The target was a GNAT-family acetyltransferase protein from Paenibacillus, in a family of enzymes that move an acetyl group from acetyl-CoA onto a substrate. Target sequence: MDIVRLKPSQWLQWRSRLVSFAKRFGDRRLTAGGLHALQHAGDPLQGVASSTITVAIAHEAGKLIGFAFAKEAGEAACVIAVRPEARGHGVGRKLIAELIEACDGSLCCFVACDNAASMQLFFRAGLKAVGLHTGPTGKPTLRFETDGFKKNPDVQQPSLPVKEANAWQSPC
The binder was a 70-residue minibinder. Starting sequence: NSMKNIEFVLDEREAFLFMAAVAAQEKETFEEFVKKLPNKEDREILRRLRKKYPELFKMMFEFFKKLFKR

In silico complex, binder last:
Amino acid sequence: MDIVRLKPSQWLQWRSRLVSFAKRFGDRRLTAGGLHALQHAGDPLQGVASSTITVAIAHEAGKLIGFAFAKEAGEAACVIAVRPEARGHGVGRKLIAELIEACDGSLCCFVACDNAASMQLFFRAGLKAVGLHTGPTGKPTLRFETDGFKKNPDVQQPSLPVKEANAWQSPC
Amino acid sequence: NSMKNIEFVLDEREAFLFMAAVAAQEKETFEEFVKKLPNKEDREILRRLRKKYPELFKMMFEFFKKLFKR
């Protein structure tokens, strides 16, 4: 099994395939906001100087096994999907490690508190739970961060009290 | 409106113990739950977390009640 980062030029070629994969293997945890971010990834974004998209795929013998997607080091979106038969074999952790490396050691993700599998995944990838937010469905949602997370000074913390924040659930 | 600006750091063991303790408060007190835990280190962790992050426990328990009890 190989982990590969997609070049920015490859994202539009892969987008529909990754969206379909996330819908199929998202385990009903893919939020509308996460799906929207995936479907519009690589579109021109007005006024977003730090809109960096990172995509890592896991493949074996030409078969897509899983992928991970982060926008703005996870502040705007963080989506991970792995085939059910490949779960529990460290694929999700390797994908997250690739995202962390691509984001210069800084990654964050928002995980609903009832999503134990995703919480375990992010903890075992080395992140810590450091914030409590209201998710888009009203669920208590934990913010996970890498140690020493460096916030972009041009981006405000998205934990808004009354409006939906972009909260993502990982199917891992 | 109520869930912002709580700062804390939890690792995996702390987070799952915390979530279990919050959920148990519908049926029993925090201390009743802690005393039932078979692992001494788990009991010590929860007591430290309660002292270190009292506002987190209060807000999460209130959130849990609103979300699932209505």

The site on the target combines one face of a helix (Ala116, Met119, Gln120, Phe123, Arg124) with two strands (Lys128 to Thr134, and Gly138 to Leu142), plus Cys113 and Thr137 in loops. It is mostly greasy, with positive charge at Arg124, Lys128 and Lys139. The starting binder covered it with an N-terminal loop, its first helix and its fourth helix. Phe8 lay across the strand from Ala129 to Leu132, the backbone of Leu10 hydrogen-bonded with Ala129, Glu12 formed a salt bridge with Arg124, and Phe16 sat against the target's helix. Everything here, structures and rankings alike, came out of a prediction model, and no experiment has tested it.

Each candidate below was compared with the template, meaning the best design up to that point.

The first candidate put glycine in place of Glu7 and asparagine in place of Phe8, both in the binder's N-terminal loop. The pair was predicted to be harmful. Phe8 had covered Ala129, Val130, Gly131, Leu132 and Leu142, while Glu7 had only grazed Val130. With the edits, the model no longer settled on a binding pose. A likely reason is that small, polar asparagine cannot replace a large aromatic ring on a greasy strand. The template stayed as it was.

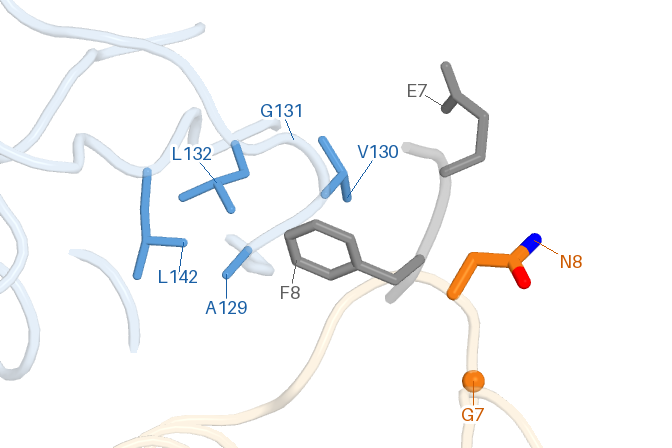
Asparagine in place of Phe8 and glycine in place of Glu7, laid onto the earlier design's pose, with the old side chains gray, the new ones orange and target residues Ala129, Val130, Gly131, Leu132 and Leu142 blue. Throughout, dashed lines are the polar contacts of just the one model drawn; the description keeps to bonds found in a majority of the models.

Next came isoleucine in place of Met19 in the first helix, with asparagine in place of Leu67 in the fourth. This candidate was expected to be a much stronger binder, and both edits entered the template. Met19 had touched Cys113; Ile19 reached Met119 as well. Leu67 had rested on Pro140, whereas the Asn67 side chain hydrogen-bonded to the backbone of Gly138. A polar side chain probably suits that exposed backbone, but the two edits were not separated.

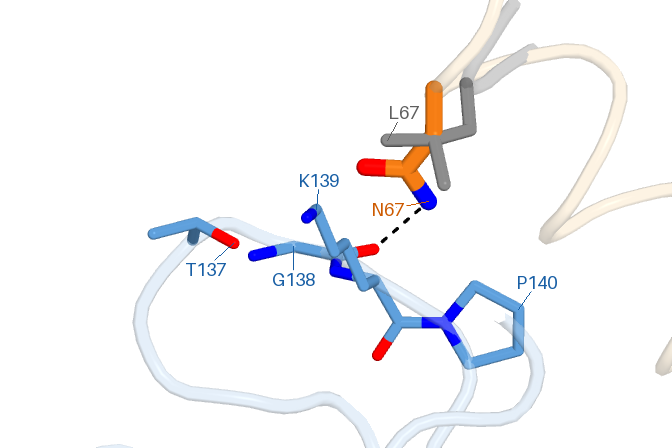
Asparagine in place of Leu67, near target residues Thr137, Gly138, Lys139 and Pro140.

The third candidate carried tyrosine in place of Ala15 and leucine in place of Met60. It was predicted to be harmless, ranking about level with the template, which was kept. Ala15 had touched Phe123, and the larger Tyr15 added Leu142. Leu60 held the same place on Leu132 that Met60 had. Elsewhere, Phe16 lost Ala116 and Gln120, and Ile19 lost Cys113, which may have offset the gain.

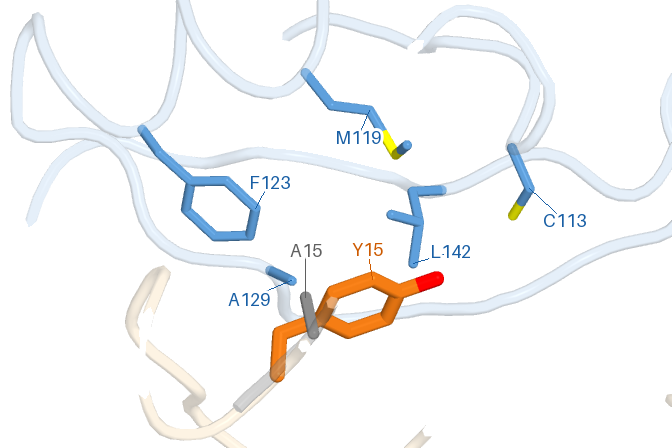
Tyrosine in place of Ala15, with target residues Cys113, Met119, Phe123, Ala129 and Leu142.

Another candidate had arginine in place of Glu12 and histidine in place of Asn67. It ranked lower, so neither edit was kept. Glu12 had paired with Arg124 and lain against Phe123; Arg12 kept Phe123 but set a second positive charge close to Arg124, a probable source of repulsion. His67 touched Lys139 and lacked Asn67's hydrogen bond to the Gly138 backbone. Either edit could have contributed.

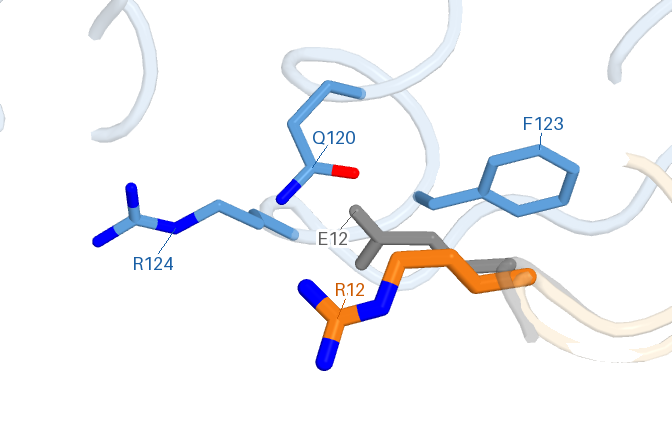
Arginine in place of Glu12, beside target residues Gln120, Phe123 and Arg124.

Methionine in place of Phe16 was then combined with tryptophan in place of Phe64. The model predicted that this would destabilize the complex, and the template was unchanged. Phe16 had covered Ala116, Met119, Gln120 and Phe123, but Met16 kept only Met119 and Phe123. Trp64 held Pro140 and lost Cys113. A slim, flexible methionine probably covers this helix less well than a flat ring.

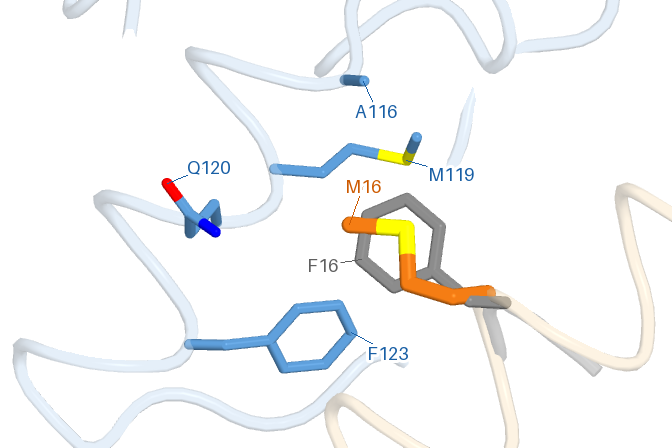
Methionine in place of Phe16, facing target residues Ala116, Met119, Gln120 and Phe123.

Two loop edits followed: glycine in place of Met3 and aspartate in place of Val9. The candidate was expected to be a weaker binder and was dropped. Met3 had sat on Leu132, and Gly3 made no lasting contact. Val9 had rested on Lys128 and Val130; Asp9 formed a salt bridge with Lys128 but gave up Val130. The new charge pair evidently did not make up for the candidate's losses, which included Asp11's contact with Lys128.

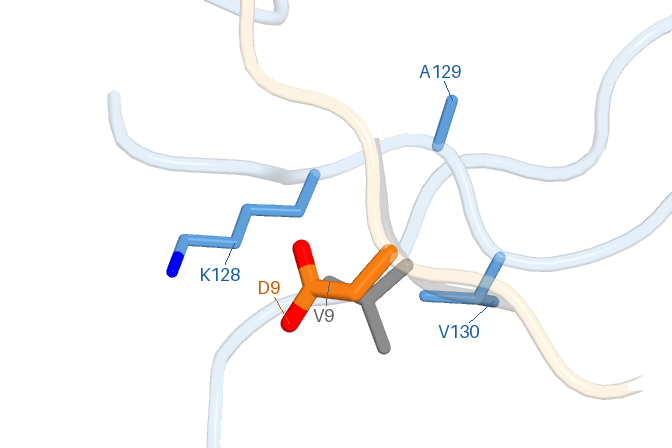
Aspartate in place of Val9, with target residues Lys128, Ala129 and Val130.

Methionine in place of Phe16 came up again, this time with valine in place of Ile19. The pair was predicted to be strongly harmful, and the template stood. Met16 kept Met119 and Gln120 but lost Ala116 and Phe123, again consistent with a need for aromatic breadth. Val19 held both of Ile19's contacts, Cys113 and Met119, so its part is unclear. Asn67 also lost its hydrogen bond to Gly138.

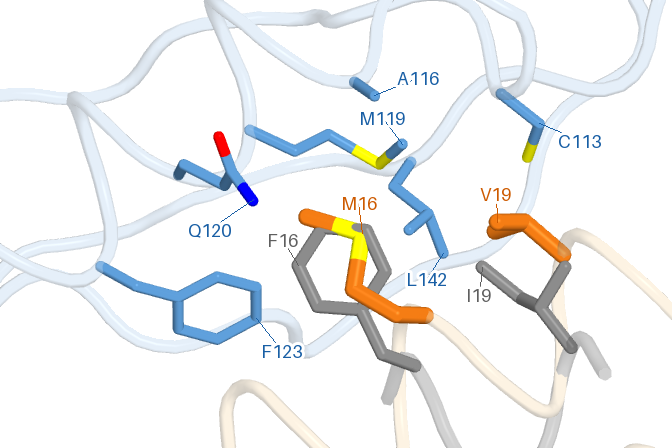
Methionine in place of Phe16 and valine in place of Ile19, with target residues Cys113, Ala116, Met119, Gln120, Phe123 and Leu142.

The same valine in place of Ile19 next accompanied glutamate in place of Leu10. This candidate ranked far lower and was not carried forward. Leu10 had joined the target through a backbone hydrogen bond with Ala129. The model gave no reliable placement for the edited binder, so no contacts can be compared. Placing a charge where a greasy side chain had been is one plausible cause.

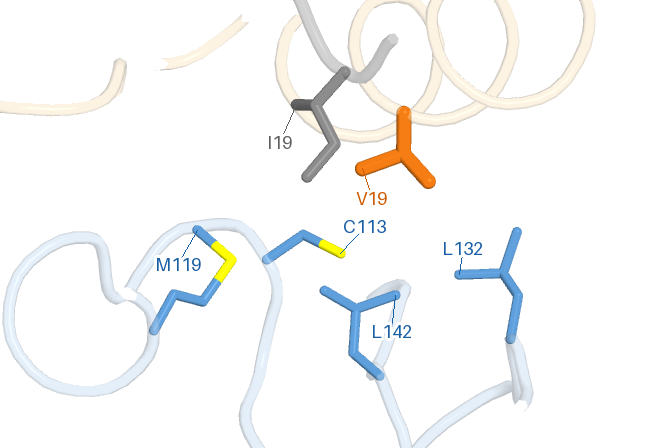
Valine in place of Ile19, near target residues Cys113, Met119, Leu132 and Leu142.

Leucine then replaced both Phe16 and Phe64. The double edit was predicted to destabilize the complex, leaving the template in place. Leu16 only brushed Met119, where Phe16 had covered four residues, and Leu64 only brushed Pro140, where Phe64 had also held Cys113. Met60 picked up Cys113 and Pro140, without rescuing the ranking. Leucine is smaller than phenylalanine and has no ring, which fits the lost coverage.

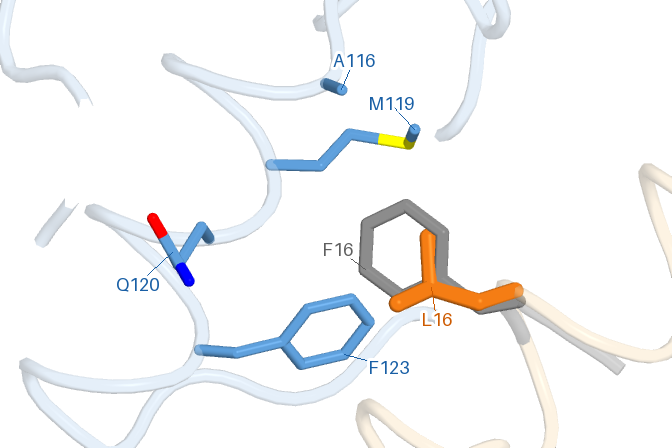
Leucine in place of Phe16, against target residues Ala116, Met119, Gln120 and Phe123.

Leucine in place of Phe16 was also tried with arginine in place of Phe8. That candidate was expected to be a far weaker binder, and the template did not change. Phe8 had lain along Ala129 to Leu132, and the model lost confidence in the pose once both rings were gone. A charged arginine is probably a poor match for that greasy strand, though Leu16 may share the blame.

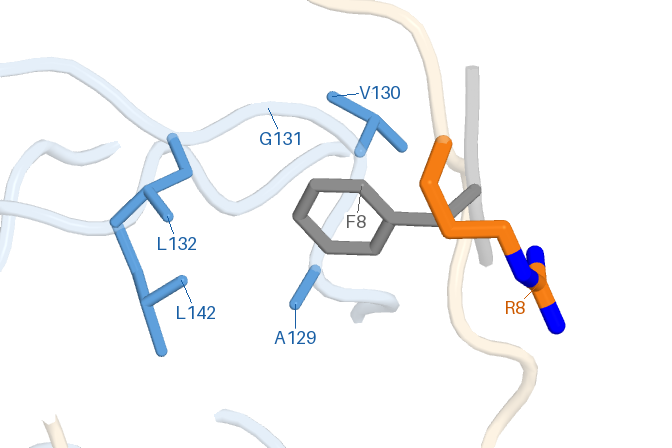
Arginine in place of Phe8, with target residues Ala129, Val130, Gly131, Leu132 and Leu142.

The next candidate had tyrosine in place of Leu10 and threonine in place of Asn67. It was predicted to be very harmful, and neither edit was kept. The template had Leu10's backbone bonded with Ala129 and Asn67's side chain bonded to the backbone of Gly138. With no trustworthy pose, neither link could be confirmed. Tyrosine's extra bulk may not fit at position 10, but this pair cannot prove it.

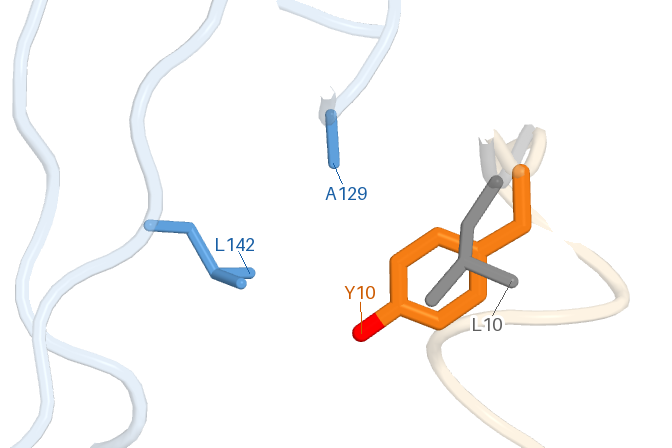
Tyrosine in place of Leu10, near target residues Ala129 and Leu142.

Phenylalanine in place of Leu10 was paired with aspartate in place of Glu12. The result ranked far lower, and the template remained. Phe10 kept the backbone hydrogen bond with Ala129, so losing that bond cannot be the explanation here. Asp12 still touched Phe123 but no longer formed the salt bridge with Arg124, probably because its side chain is shorter.

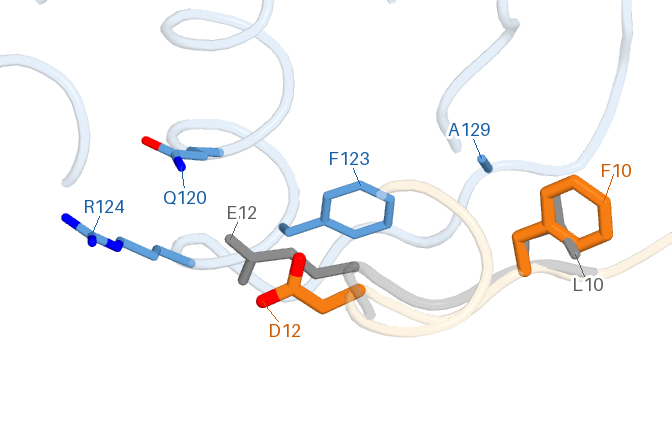
Phenylalanine in place of Leu10 and aspartate in place of Glu12, with target residues Gln120, Phe123, Arg124 and Ala129.

Tyrosine in place of Leu10 returned alongside glutamate in place of Leu56 in the fourth helix. The candidate was predicted to destabilize the complex severely and was set aside. Leu56 had rested on Leu132, a greasy partner that offers nothing to a negative charge. Since the model again found no dependable pose, the harm cannot be divided between the two edits.

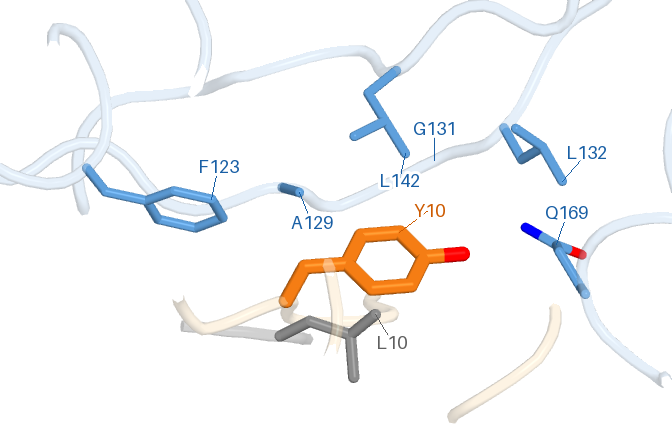
Tyrosine in place of Leu10, with target residues Phe123, Ala129, Gly131, Leu132, Leu142 and Gln169.

Histidine in place of Met3 and leucine in place of Ala15 were tested together. They were expected to make a much weaker binder, so the template was retained. His3 lost Met3's contact with Leu132. Leu15 kept Phe123 and added Leu142, and Asn5 gained a hydrogen bond to His133. Against that, Ile19 lost Cys113 and Met119, and Asn67 lost its bond to Gly138. The new contacts evidently did not compensate.

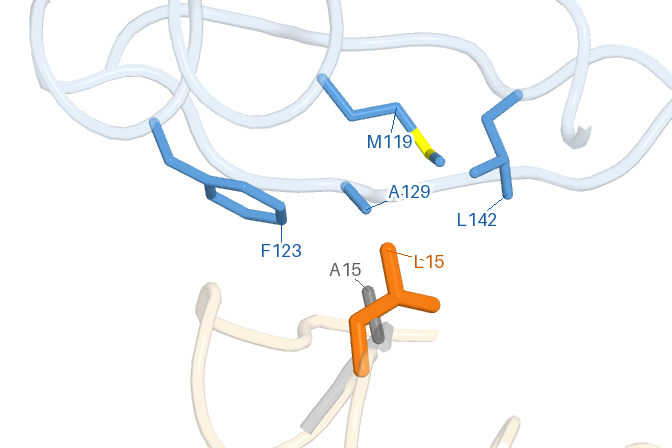
Leucine in place of Ala15, near target residues Met119, Phe123, Ala129 and Leu142.

Tryptophan in place of Asp11 was joined by histidine in place of Asn67. This candidate was predicted to stabilize the complex, and both edits moved into the template. His67 kept Asn67's hydrogen bond to the Gly138 backbone. Trp11 gave up Asp11's contact with Lys128 and only skimmed Phe123. The contacts do not explain the gain, nor show which edit brought it.

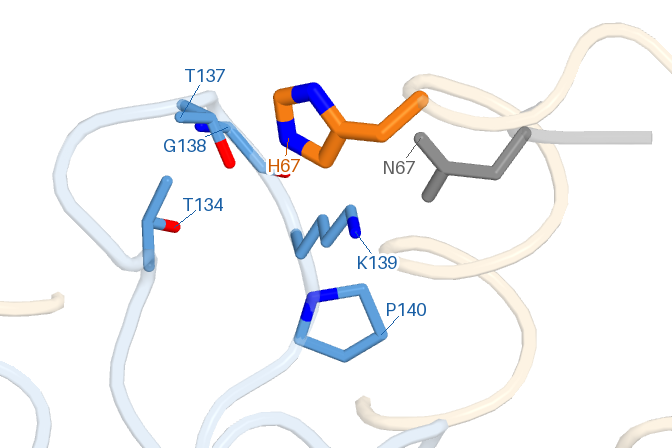
Histidine in place of Asn67, with target residues Thr134, Thr137, Gly138, Lys139 and Pro140.

Leucine in place of Asn1 then came with alanine in place of Glu12. The pair was predicted to be highly harmful, and the template was left alone. Asn1 had made no steady contact, while Glu12 had held Phe123 and the salt bridge with Arg124. Alanine has no charge to offer Arg124, a likely part of the problem, although the model produced no firm pose to check.

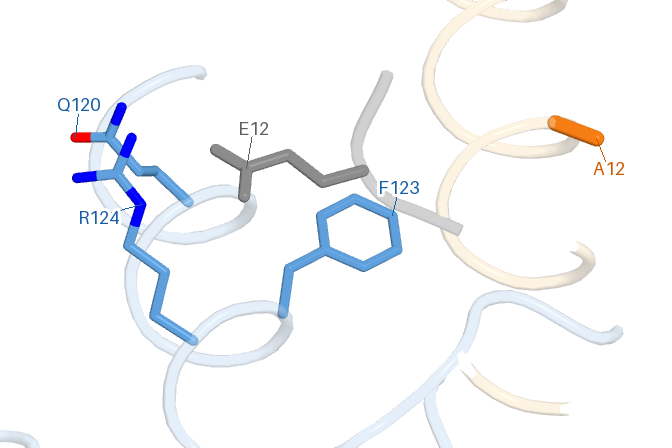
Alanine in place of Glu12, laid onto the earlier design's pose, with target residues Gln120, Phe123 and Arg124.

Proline in place of Asn5 was combined with methionine in place of Phe63. The candidate ranked higher, and both edits joined the template. Position 5 touched nothing steadily before or after. Met63 kept all of Phe63's contacts: Leu132, His133 and Pro140. The contacts therefore give no reason for the gain, though they do show that a flexible greasy side chain can cover this patch.

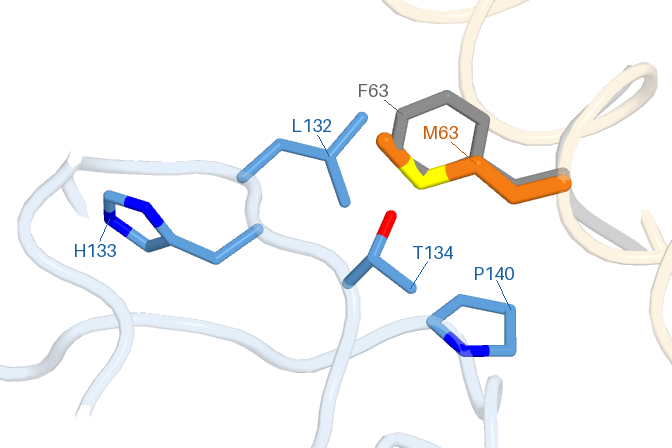
Methionine in place of Phe63, with target residues Leu132, His133, Thr134 and Pro140.

That last candidate was the best overall, and was predicted to bind far more strongly than the starting design. It differed from the start by Pro5, Trp11, Ile19, Met63 and His67. Final sequence: NSMKPIEFVLWEREAFLFIAAVAAQEKETFEEFVKKLPNKEDREILRRLRKKYPELFKMMFEMFKKHFKR

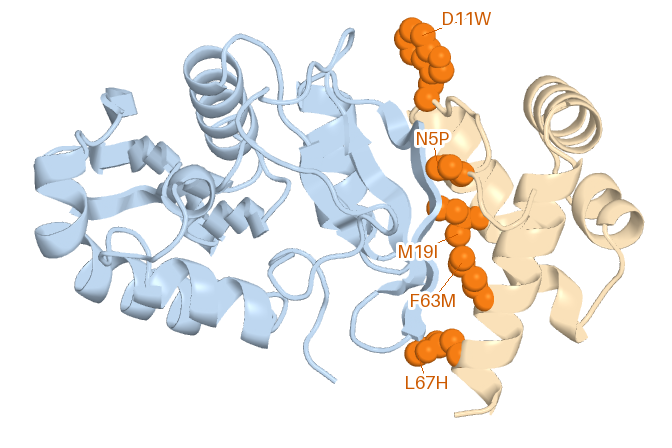
The whole final complex, target pale blue and binder pale orange, with the side chains that differ from the start as orange spheres.

So what does this target want from a binder? The predictions favor a broad aromatic side chain at position 16 against the target's helix, since methionine and leucine each appeared in two losing pairs. They also favor phenylalanine at position 8 on the strand from Ala129 to Leu132; asparagine and arginine both sat in candidates that lost their pose. At position 12, glutamate looks best for Arg124, because arginine, aspartate and alanine all came with lower rankings. Leucine is the safest choice at position 10: glutamate, tyrosine and phenylalanine all accompanied large drops, even when the backbone bond with Ala129 survived.

Along the fourth helix, greasy side chains at positions 56, 60, 63 and 64 cover Leu132, Pro140 and their neighbors, with phenylalanine favored at 64. Position 67 favors a polar side chain that can reach the Gly138 backbone. Histidine appeared there in both a losing and a winning pair, so its surroundings matter. Isoleucine at 19 was part of a large gain, while valine appeared only in losing pairs.

The things to avoid are charge or small polar groups on the greasy strand, positive charge beside Arg124, and trading greasy contact for a single new salt bridge. Because every candidate carried two edits, these are leanings rather than proven single-residue effects, and the gains that came with Trp11 and Pro5 remain unexplained.